# A nanobody against a bacterial (4Fe-4S)-binding protein

A lone histidine, its ring able both to hydrogen-bond and to pack against other side chains, sits on a helix near the end of the target chain. The target is a (4Fe-4S)-binding protein, or possibly one domain of it, from Syntrophobacterales bacterium CG23_combo_of_CG06-09_8_20_14_all_48_27. The binder is a 117-residue nanobody with three binding loops, CDR1, CDR2 and CDR3.

Target sequence: MKGSDFCLLVTEPTPFGLNDLKLAVEMVRKLGVPLGVLINCSDIGDRKVWQYCEIEKIPLLMEIPFERRIAVAYSKGVPLVEEIPEYRKRFQDLYCHMENKVREKSE

Starting nanobody: EVQLVESGGGLVQPGGSLRLSCVGSGRMSDIAYMGWYRQAPGQEPEFLARIFNVGSIRYADSVKGRFTISRDLAKSTVYLQMDYLKPEDTAVYYCNAQEFLEGDVAWGQGTQVTVSS

This is the structural model for those sequences.
């Protein structure tokens, strides 16, 4: 039974993506939950999301190019990722890694 | 903490190849990504390539097709294979790594690559 969560924030390198990311980071940090970022459509737009993450020391966990872009929906605070077969194992590995690091930090 | 040491730099003729290595020590199991940057005198650092913990890779457009990043997890080592080198690739090449959860970024001391006839 898990007592801790990790928040994976998905954004895009657009002005709206950056603004939403900043708001989400403020909220998640007030909850005291560790967080990391996945940049969707990472090969378009500008570099401001990367700059923000660097300044704020936010772990960058994955980049997905526009051609393989994902659709993300949240259900009860857990992201749901549409099936993209070539990325399925990578997402599974990412979630396992995130859970292990949260468990280690909480102990 | 994570410590990084680059090696493999040197003098090479245009059209030649070099393979850089970056050996990490310390808490290497806590790494979100490792990557390569370069910096020529008087210029800002330029991103080249990044390999994430989950194995995905990103290249800068300027080196796509000529540079290849790879890793050996057992040796805590990341490589940069540089092919078809040009004089404009002359720079100090740096390895970096970002820690998982805390987000701190470690940098190596750099290795000089000089492409000259």
């Amino acid at each position: 039974m898990k007592g801790s969560d990790f928040c994976l924030l998905v954004t895009e390198p657009t002005p709206f993506g950056l603004n939403d990311l900043k708001l989400a980071v403020e909220m998640v940090r007030k909850l005291g939950v560790p967080l990391g970022v996945l940049i969707n459509c990472s090969d378009i737009g500008d570099r401001k999301v990367w700059q923000y993450c660097e300044i704020e020391k936010i772990p960058l966990l994955m980049e997905i190019p526009f051609e393989r872009r994902i659709a993300v929906a949240y259900s009860k605070g857990v992201p749901l990722v549409e099936e993209i077969p070539e990325y399925r194992k990578r997402f599974q590995d990412l979630y396992c890694h995130m859970e292990n690091k949260v468990r280690e930090k909480s102990e | 903490e994570v410590q990084l040491v680059e090696s493999g730099g040197g003098l090479v003729q245009p059209g030649g190849s070099l393979r850089l290595s970056c050996v990490g020590s310390g808490r290497m199991s806590d790494i979100a990504y490792m990557g390569w940057y370069r910096q020529a005198p008087g210029q800002e650092p330029e991103f080249l390539a990044r390999i994430f913990n989950v194995g995905s890779i990103r290249y800068a457009d300027s080196v796509k097709g000529r540079f290849t990043i790879s890793r050996d997890l057992a040796k805590s080592t990341v490589y940069l294979q540089m092919d078809y080198l040009k004089p404009e690739d002359t720079a100090v090449y740096y390895c970096n790594a970002q820690e998982f959860l805390e987000g701190d970024v470690a940098w190596g001391q750099g290795t000089q690559v000089t492409v000259s006839s």

All structures and binding effects here are computed predictions, not experimental findings. Numbering runs sequentially along each chain, without an antibody scheme. Each step makes substitutions in the baseline, the best nanobody so far.

## Step 1: Positions 100, 101 and 104

CDR3 takes phenylalanine 100 to tyrosine, leucine 101 to methionine and aspartate 104 to leucine. Against the target, this form is predicted to perform worse than the start. Neither design has a reliable placement on the target, so no contacts explain the difference.

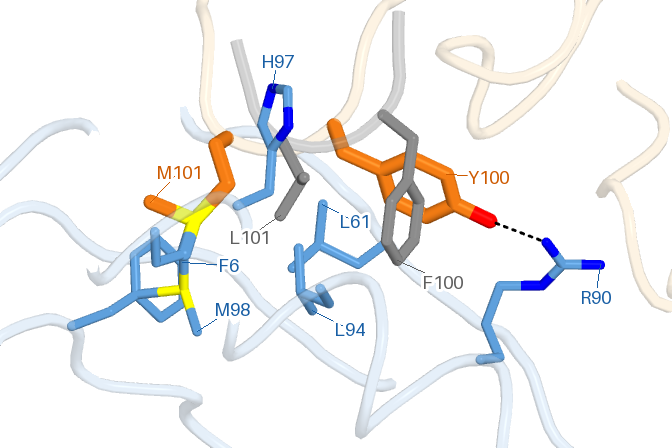
Phenylalanine 100 to tyrosine and leucine 101 to methionine near target Leu94, His97 and Met98, with the old binder overlaid on the new pose (old side chains gray, new orange, target blue). In every panel, a dashed line is a polar contact in that particular model; some don't hold up in repeat predictions, and the text doesn't count them.

## Step 2: Positions 50, 54 and 56

CDR2 takes arginine 50 to leucine, valine 54 to tryptophan and serine 56 to glutamate. The verdict on this variant is weaker predicted binding. Its position on the target remains uncertain, and the start stays the baseline.

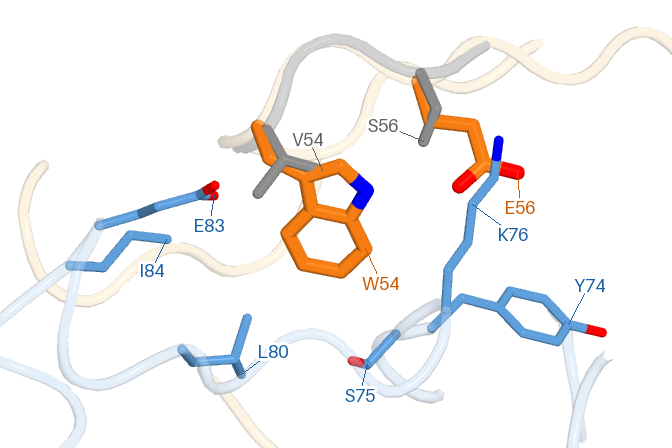
Valine 54 to tryptophan and serine 56 to glutamate near target Tyr74, Lys76 and Glu83, with the old binder overlaid on the new pose.

## Step 3: Position 54

With valine 54 to arginine alone, predicted binding goes down. A long, charged side chain in CDR2 does not by itself give the nanobody a definite binding mode.

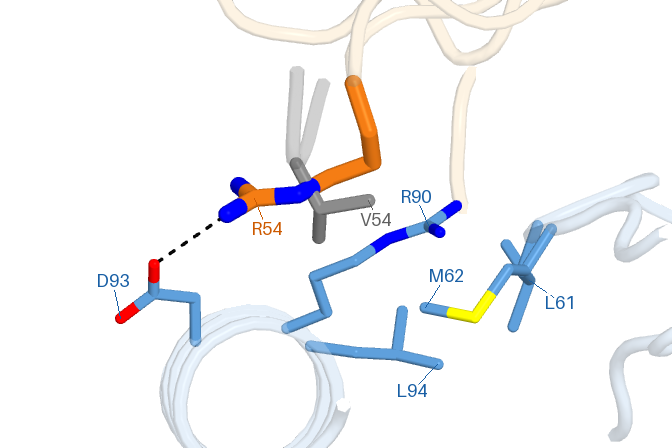
Valine 54 to arginine near target Arg90, Asp93 and Leu94.

## Step 4: Positions 29, 54 and 100

Each loop takes one substitution: serine 29 to aspartate, valine 54 to arginine and phenylalanine 100 to leucine. Versus the baseline, the variant is predicted to bind far better, and all three are carried forward.

A well-defined complex now appears. Binder Arg54 forms a salt bridge with target Asp93, and both hydrogen-bonds to and lies against target His97. Binder Leu100 rests on Met98 and Lys101 of the same target helix, while binder Asp29 only grazes that lysine. The arginine is insufficient alone, as step 3 shows, so one or both of its companions must contribute. Leucine may fit the helix better than a rigid phenyl ring, but its effect is not isolated.

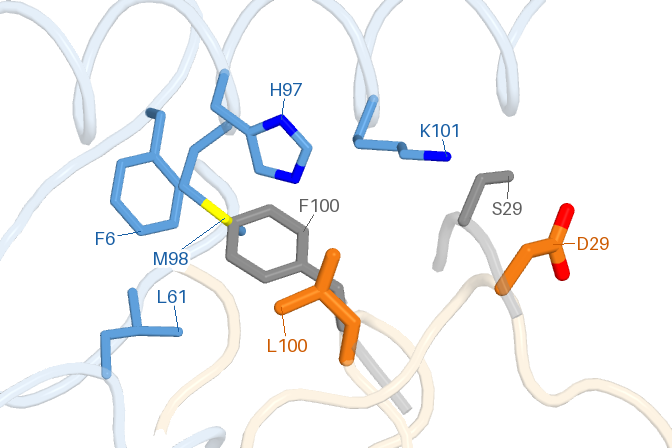
Phenylalanine 100 to leucine and serine 29 to aspartate beside target His97, Met98 and Lys101.

## Step 5: Positions 54, 98 and 100

Carrying arginine 54 to asparagine, glutamine 98 to valine and leucine 100 to isoleucine, the binder is predicted to bind far worse than the baseline, and loses its defined placement.

In the baseline, CDR3 Gln98 hydrogen-bonds to the backbone of target Ile58 and Leu60 and lies against Pro59 between them. A valine side chain cannot make those bonds, asparagine cannot keep the salt bridge to target Asp93, and isoleucine branches differently from leucine. Any of these could contribute.

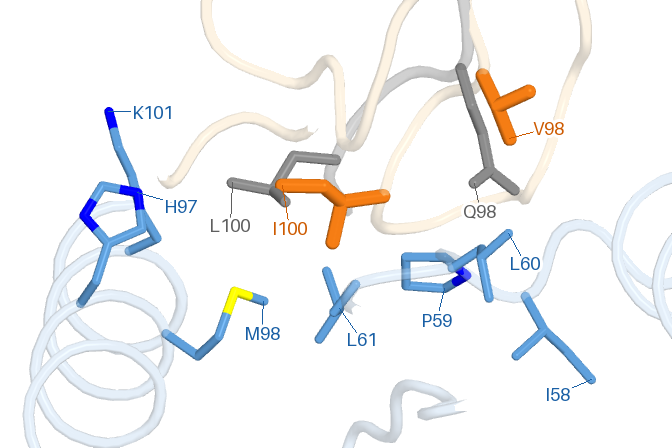
Leucine 100 to isoleucine and glutamine 98 to valine, overlaid on the earlier pose beside target Ile58, Leu60 and Met98.

## Step 6: Position 53

Against the target, the asparagine 53 to serine form is expected to perform worse than the baseline. The CDR2 asparagine hydrogen-bonds to target His97, which the shorter serine hardly reaches. Binder Asp29, however, gains a backbone hydrogen bond with target Lys101, so the contacts do not clearly explain the decline.

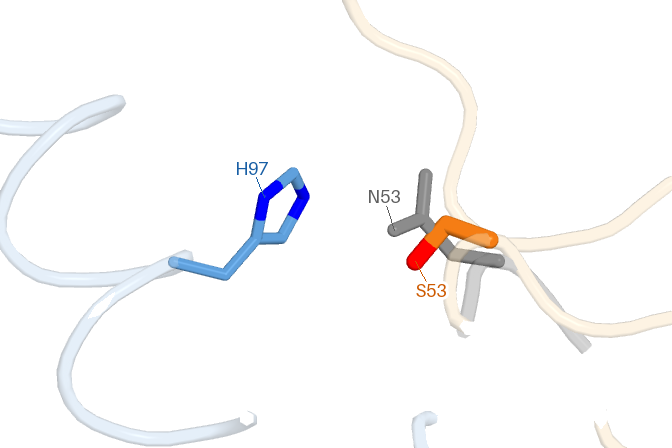
Asparagine 53 to serine beside target His97.

## Step 7: Position 32

For alanine 32 to leucine, the prediction is much weaker binding. This CDR1 alanine sits just within reach of target Pro59, Leu60 and Leu61, and with leucine no dependable complex emerges. The gap probably accommodates little more than a methyl group: light contact need not mean spare room.

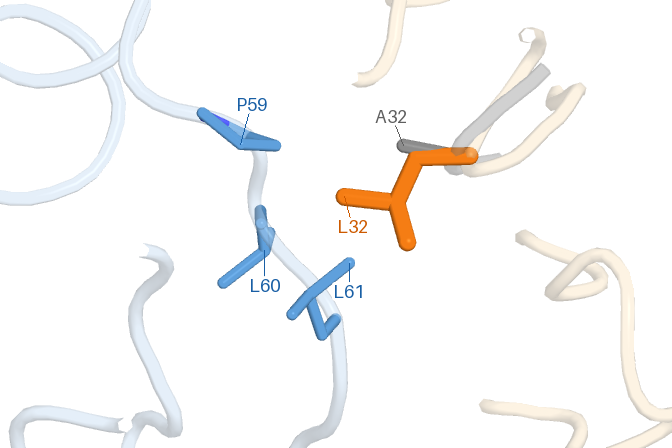
Alanine 32 to leucine, overlaid on the earlier pose beside target Pro59, Leu60 and Leu61.

## Step 8: Position 103

With glycine 103 to glutamine in CDR3, predicted binding falls sharply. Glycine brushes target Lys57, and glutamine adds only a glancing contact with target Pro59, but the nanobody shifts.

Binder Asp30 and Ala32 gain packing against target Lys101 and Leu61 respectively, and binder Tyr37 hydrogen-bonds to target Glu54. In exchange, binder Gln98 loses its bonds to the target backbone and binder Asn53 its bond to target His97. The new contacts apparently do not compensate.

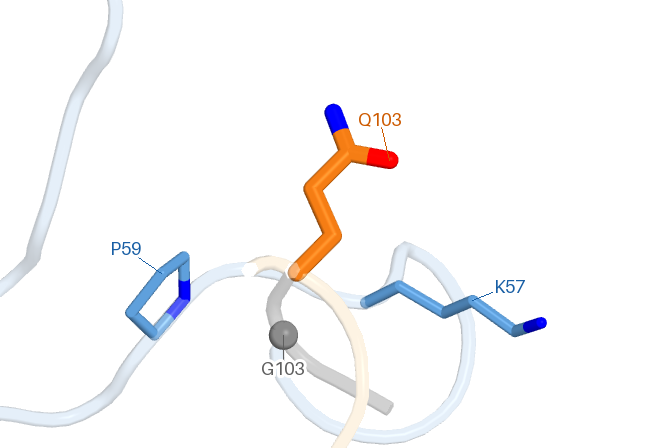
Glycine 103 to glutamine beside target Lys57 and Pro59.

## Step 9: Position 101

Versus the baseline, leucine 101 to tyrosine is modelled as binding far worse. The CDR3 leucine nestles against target Lys101, Val102 and Lys105, where the lysine stems can offer nonpolar surface. The tyrosine variant cannot be placed reliably, which suggests that its longer, rigid side chain fits this patch poorly.

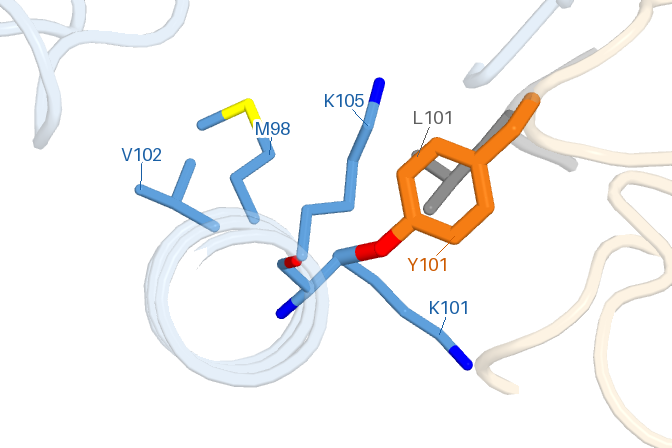
Leucine 101 to tyrosine beside target Lys101, Val102 and Lys105.

## Step 10: Position 103

Carrying glycine 103 to serine, the binder is predicted to bind far worse than the baseline. Glycine's contact with target Lys57 is marginal, yet even this small replacement leaves the complex ill defined. Since glutamine also fares badly, CDR3 may need a backbone conformation that favors glycine.

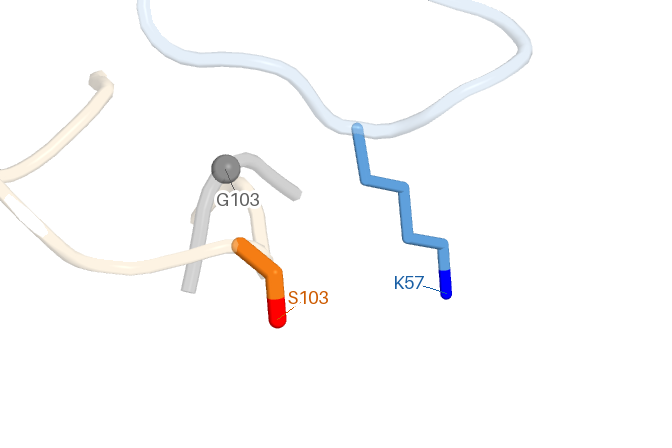
Glycine 103 to serine beside target Lys57.

## Step 11: Position 53

Against the target, the asparagine 53 to valine form is predicted to perform better, and it becomes the baseline. Valine gives up the hydrogen bond to target His97 for light contacts with that ring and target Leu61 and Leu94.

Serine loses the same bond with the opposite outcome, so the bond alone does not decide the matter. A plausible reading is that this leucine-lined spot prefers a compact nonpolar group, which serine does not supply.

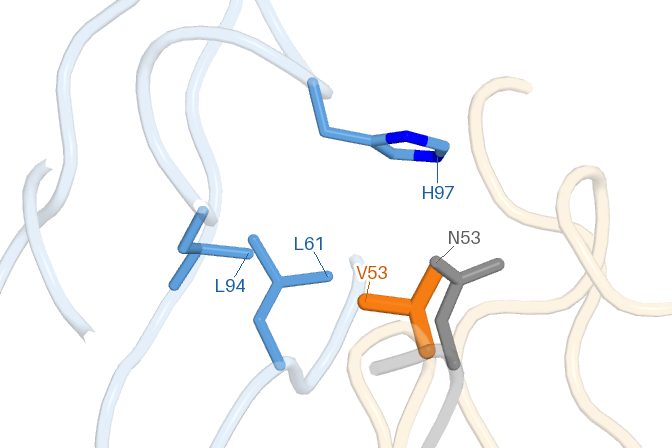
Asparagine 53 to valine beside target Leu61, Leu94 and His97.

## Step 12: Positions 27, 33 and 52

The substitutions are arginine 27 to glutamate, tyrosine 33 to methionine and phenylalanine 52 to arginine. The result is far weaker predicted binding, with no settled placement.

In the baseline, CDR1 Tyr33 lies on target Leu60, and CDR2 Phe52 covers the target from Leu60 to Glu63. Losing both rings probably outweighs any relief from removing binder Arg27, which sits near the like charge of target Lys101, although the effects cannot be separated.

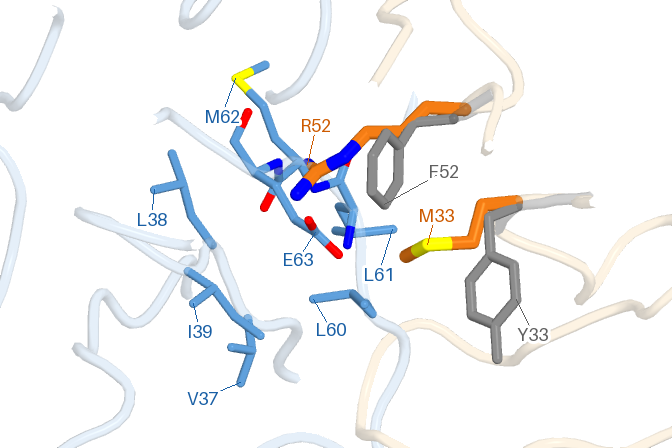
Phenylalanine 52 to arginine and tyrosine 33 to methionine, overlaid on the earlier pose beside target Leu60 through Glu63.

## Step 13: Positions 27 and 56

With arginine 27 to threonine and serine 56 to aspartate, predicted binding goes up, and both join the baseline.

Binder Thr27 makes no lasting contact but removes the positive charge near target Lys101. Binder Asp56 forms a salt bridge with target Arg90, where serine only skims target Met62. Elsewhere, binder Val53 and Leu101 gain packing against target His97 and Lys101 respectively, while binder Arg58 loses its packing against target Asp43. Both substitutions improve the match of charges, and either may account for the gain.

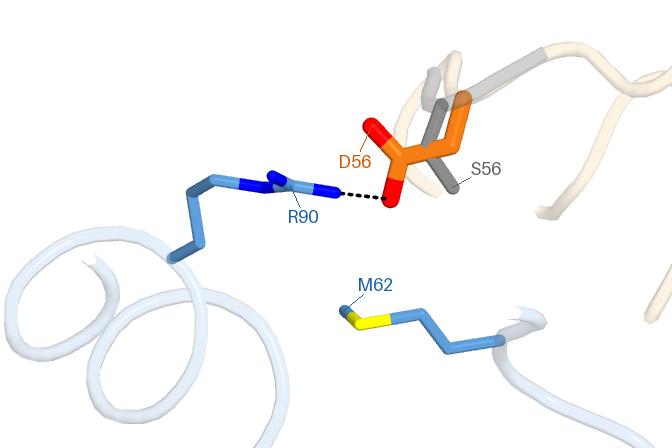
Serine 56 to aspartate beside target Met62 and Arg90.

## Step 14: Positions 29 and 56

Versus the baseline, aspartate 29 to glutamine with aspartate 56 to histidine is predicted to bind worse. Binder Gln29 preserves the backbone hydrogen bond and packing with target His97. Binder His56 rests against target Met62 and lacks the salt bridge to target Arg90. That loss is the likelier cause, although both substitutions remove negative charge near basic target residues.

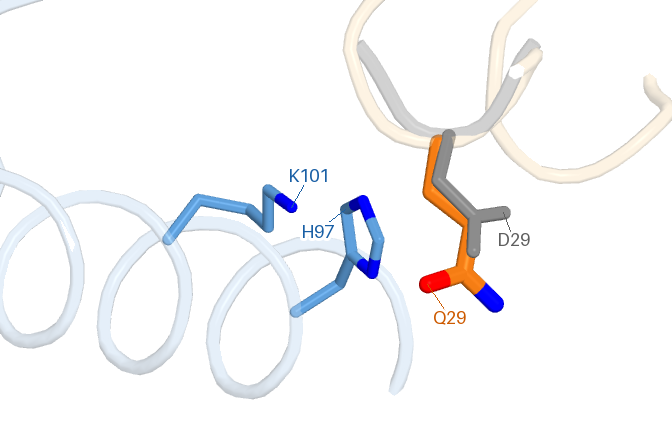
Aspartate 29 to glutamine beside target His97 and Lys101.

## Step 15: Positions 32, 52 and 54

Carrying alanine 32 to valine, phenylalanine 52 to leucine and arginine 54 to glycine, the binder is expected to bind far worse than the baseline. No clear binding mode survives.

Valine adds bulk where alanine already meets target Pro59, leucine replaces the ring spanning target Leu60 to Glu63, and glycine deletes the side chain that engages target Asp93, Leu94 and His97. Each is a plausible cause.

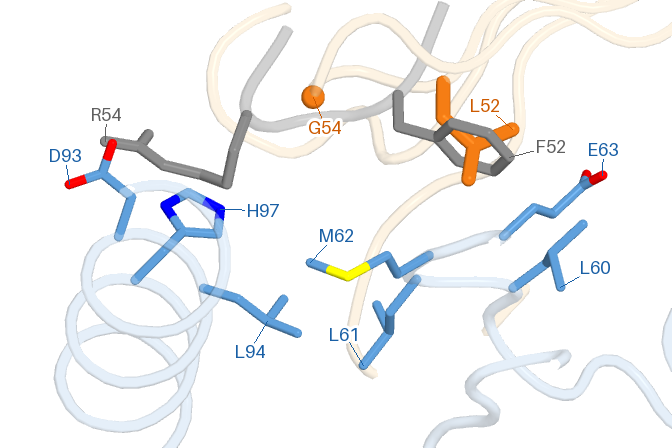
Phenylalanine 52 to leucine and arginine 54 to glycine beside target Leu60 through Glu63, Asp93 and His97.

## Step 16: Positions 33, 50 and 104

The substitutions are tyrosine 33 to phenylalanine, arginine 50 to threonine and aspartate 104 to tryptophan. Against the target, this form is predicted to perform far worse than the baseline, and its placement becomes uncertain.

It can no longer form the salt bridges from binder Arg50 to target Glu63 and from binder Asp104 to target Lys57. These seem larger losses than the hydroxyl of the ring on target Leu60, but none is tested alone.

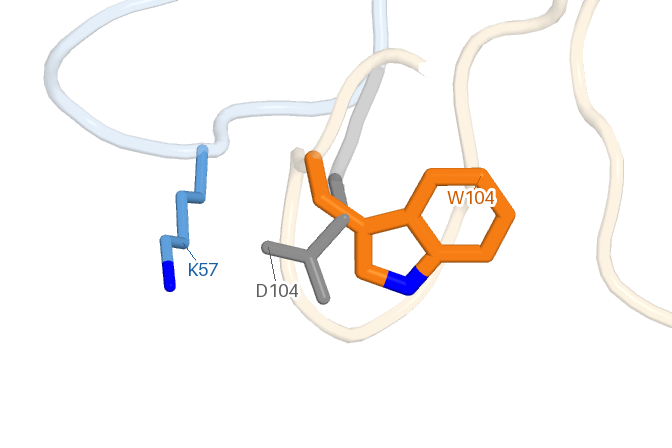
Aspartate 104 to tryptophan, overlaid on the earlier pose beside target Lys57.

## What the target asks of a binder

The best design is that of step 13, predicted to bind far better than the start. Its new residues are Thr27, Asp29, Val53, Arg54, Asp56 and Leu100.

Final nanobody: EVQLVESGGGLVQPGGSLRLSCVGSGTMDDIAYMGWYRQAPGQEPEFLARIFVRGDIRYADSVKGRFTISRDLAKSTVYLQMDYLKPEDTAVYYCNAQELLEGDVAWGQGTQVTVSS

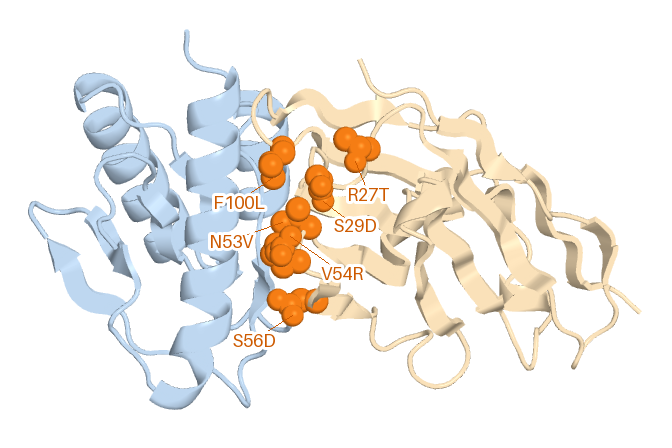
The final complex, with the target pale blue, the binder pale orange and side chains that differ from the start as orange spheres.

Along the target helix bearing His97, the predictions favor aliphatic binder side chains: valine at 53 and leucines at 100 and 101. On the neighboring target stretch from Ile58 to Glu63, they favor aromatic rings at binder positions 33 and 52, with glutamine at 98 to hydrogen-bond to the backbone.

Complementary charges surround this packing. Binder Arg54 pairs with target Asp93, and binder Arg50 and Arg58 with target Glu63. Binder Asp30, Asp56, Glu102 and Asp104 meet target Lys101, Arg90, Lys105 and Lys57 respectively. Many of these preferences rest on grouped substitutions or modelled contacts alone, and the most direct evidence concerns binder positions 32, 53, 101 and 103.

In the binder, the predictions argue against bulk at 32, serine at 53, tyrosine at 101 and replacement of glycine at 103. More tentatively, they also disfavor giving up the salt bridges or placing a positive charge near target Lys101.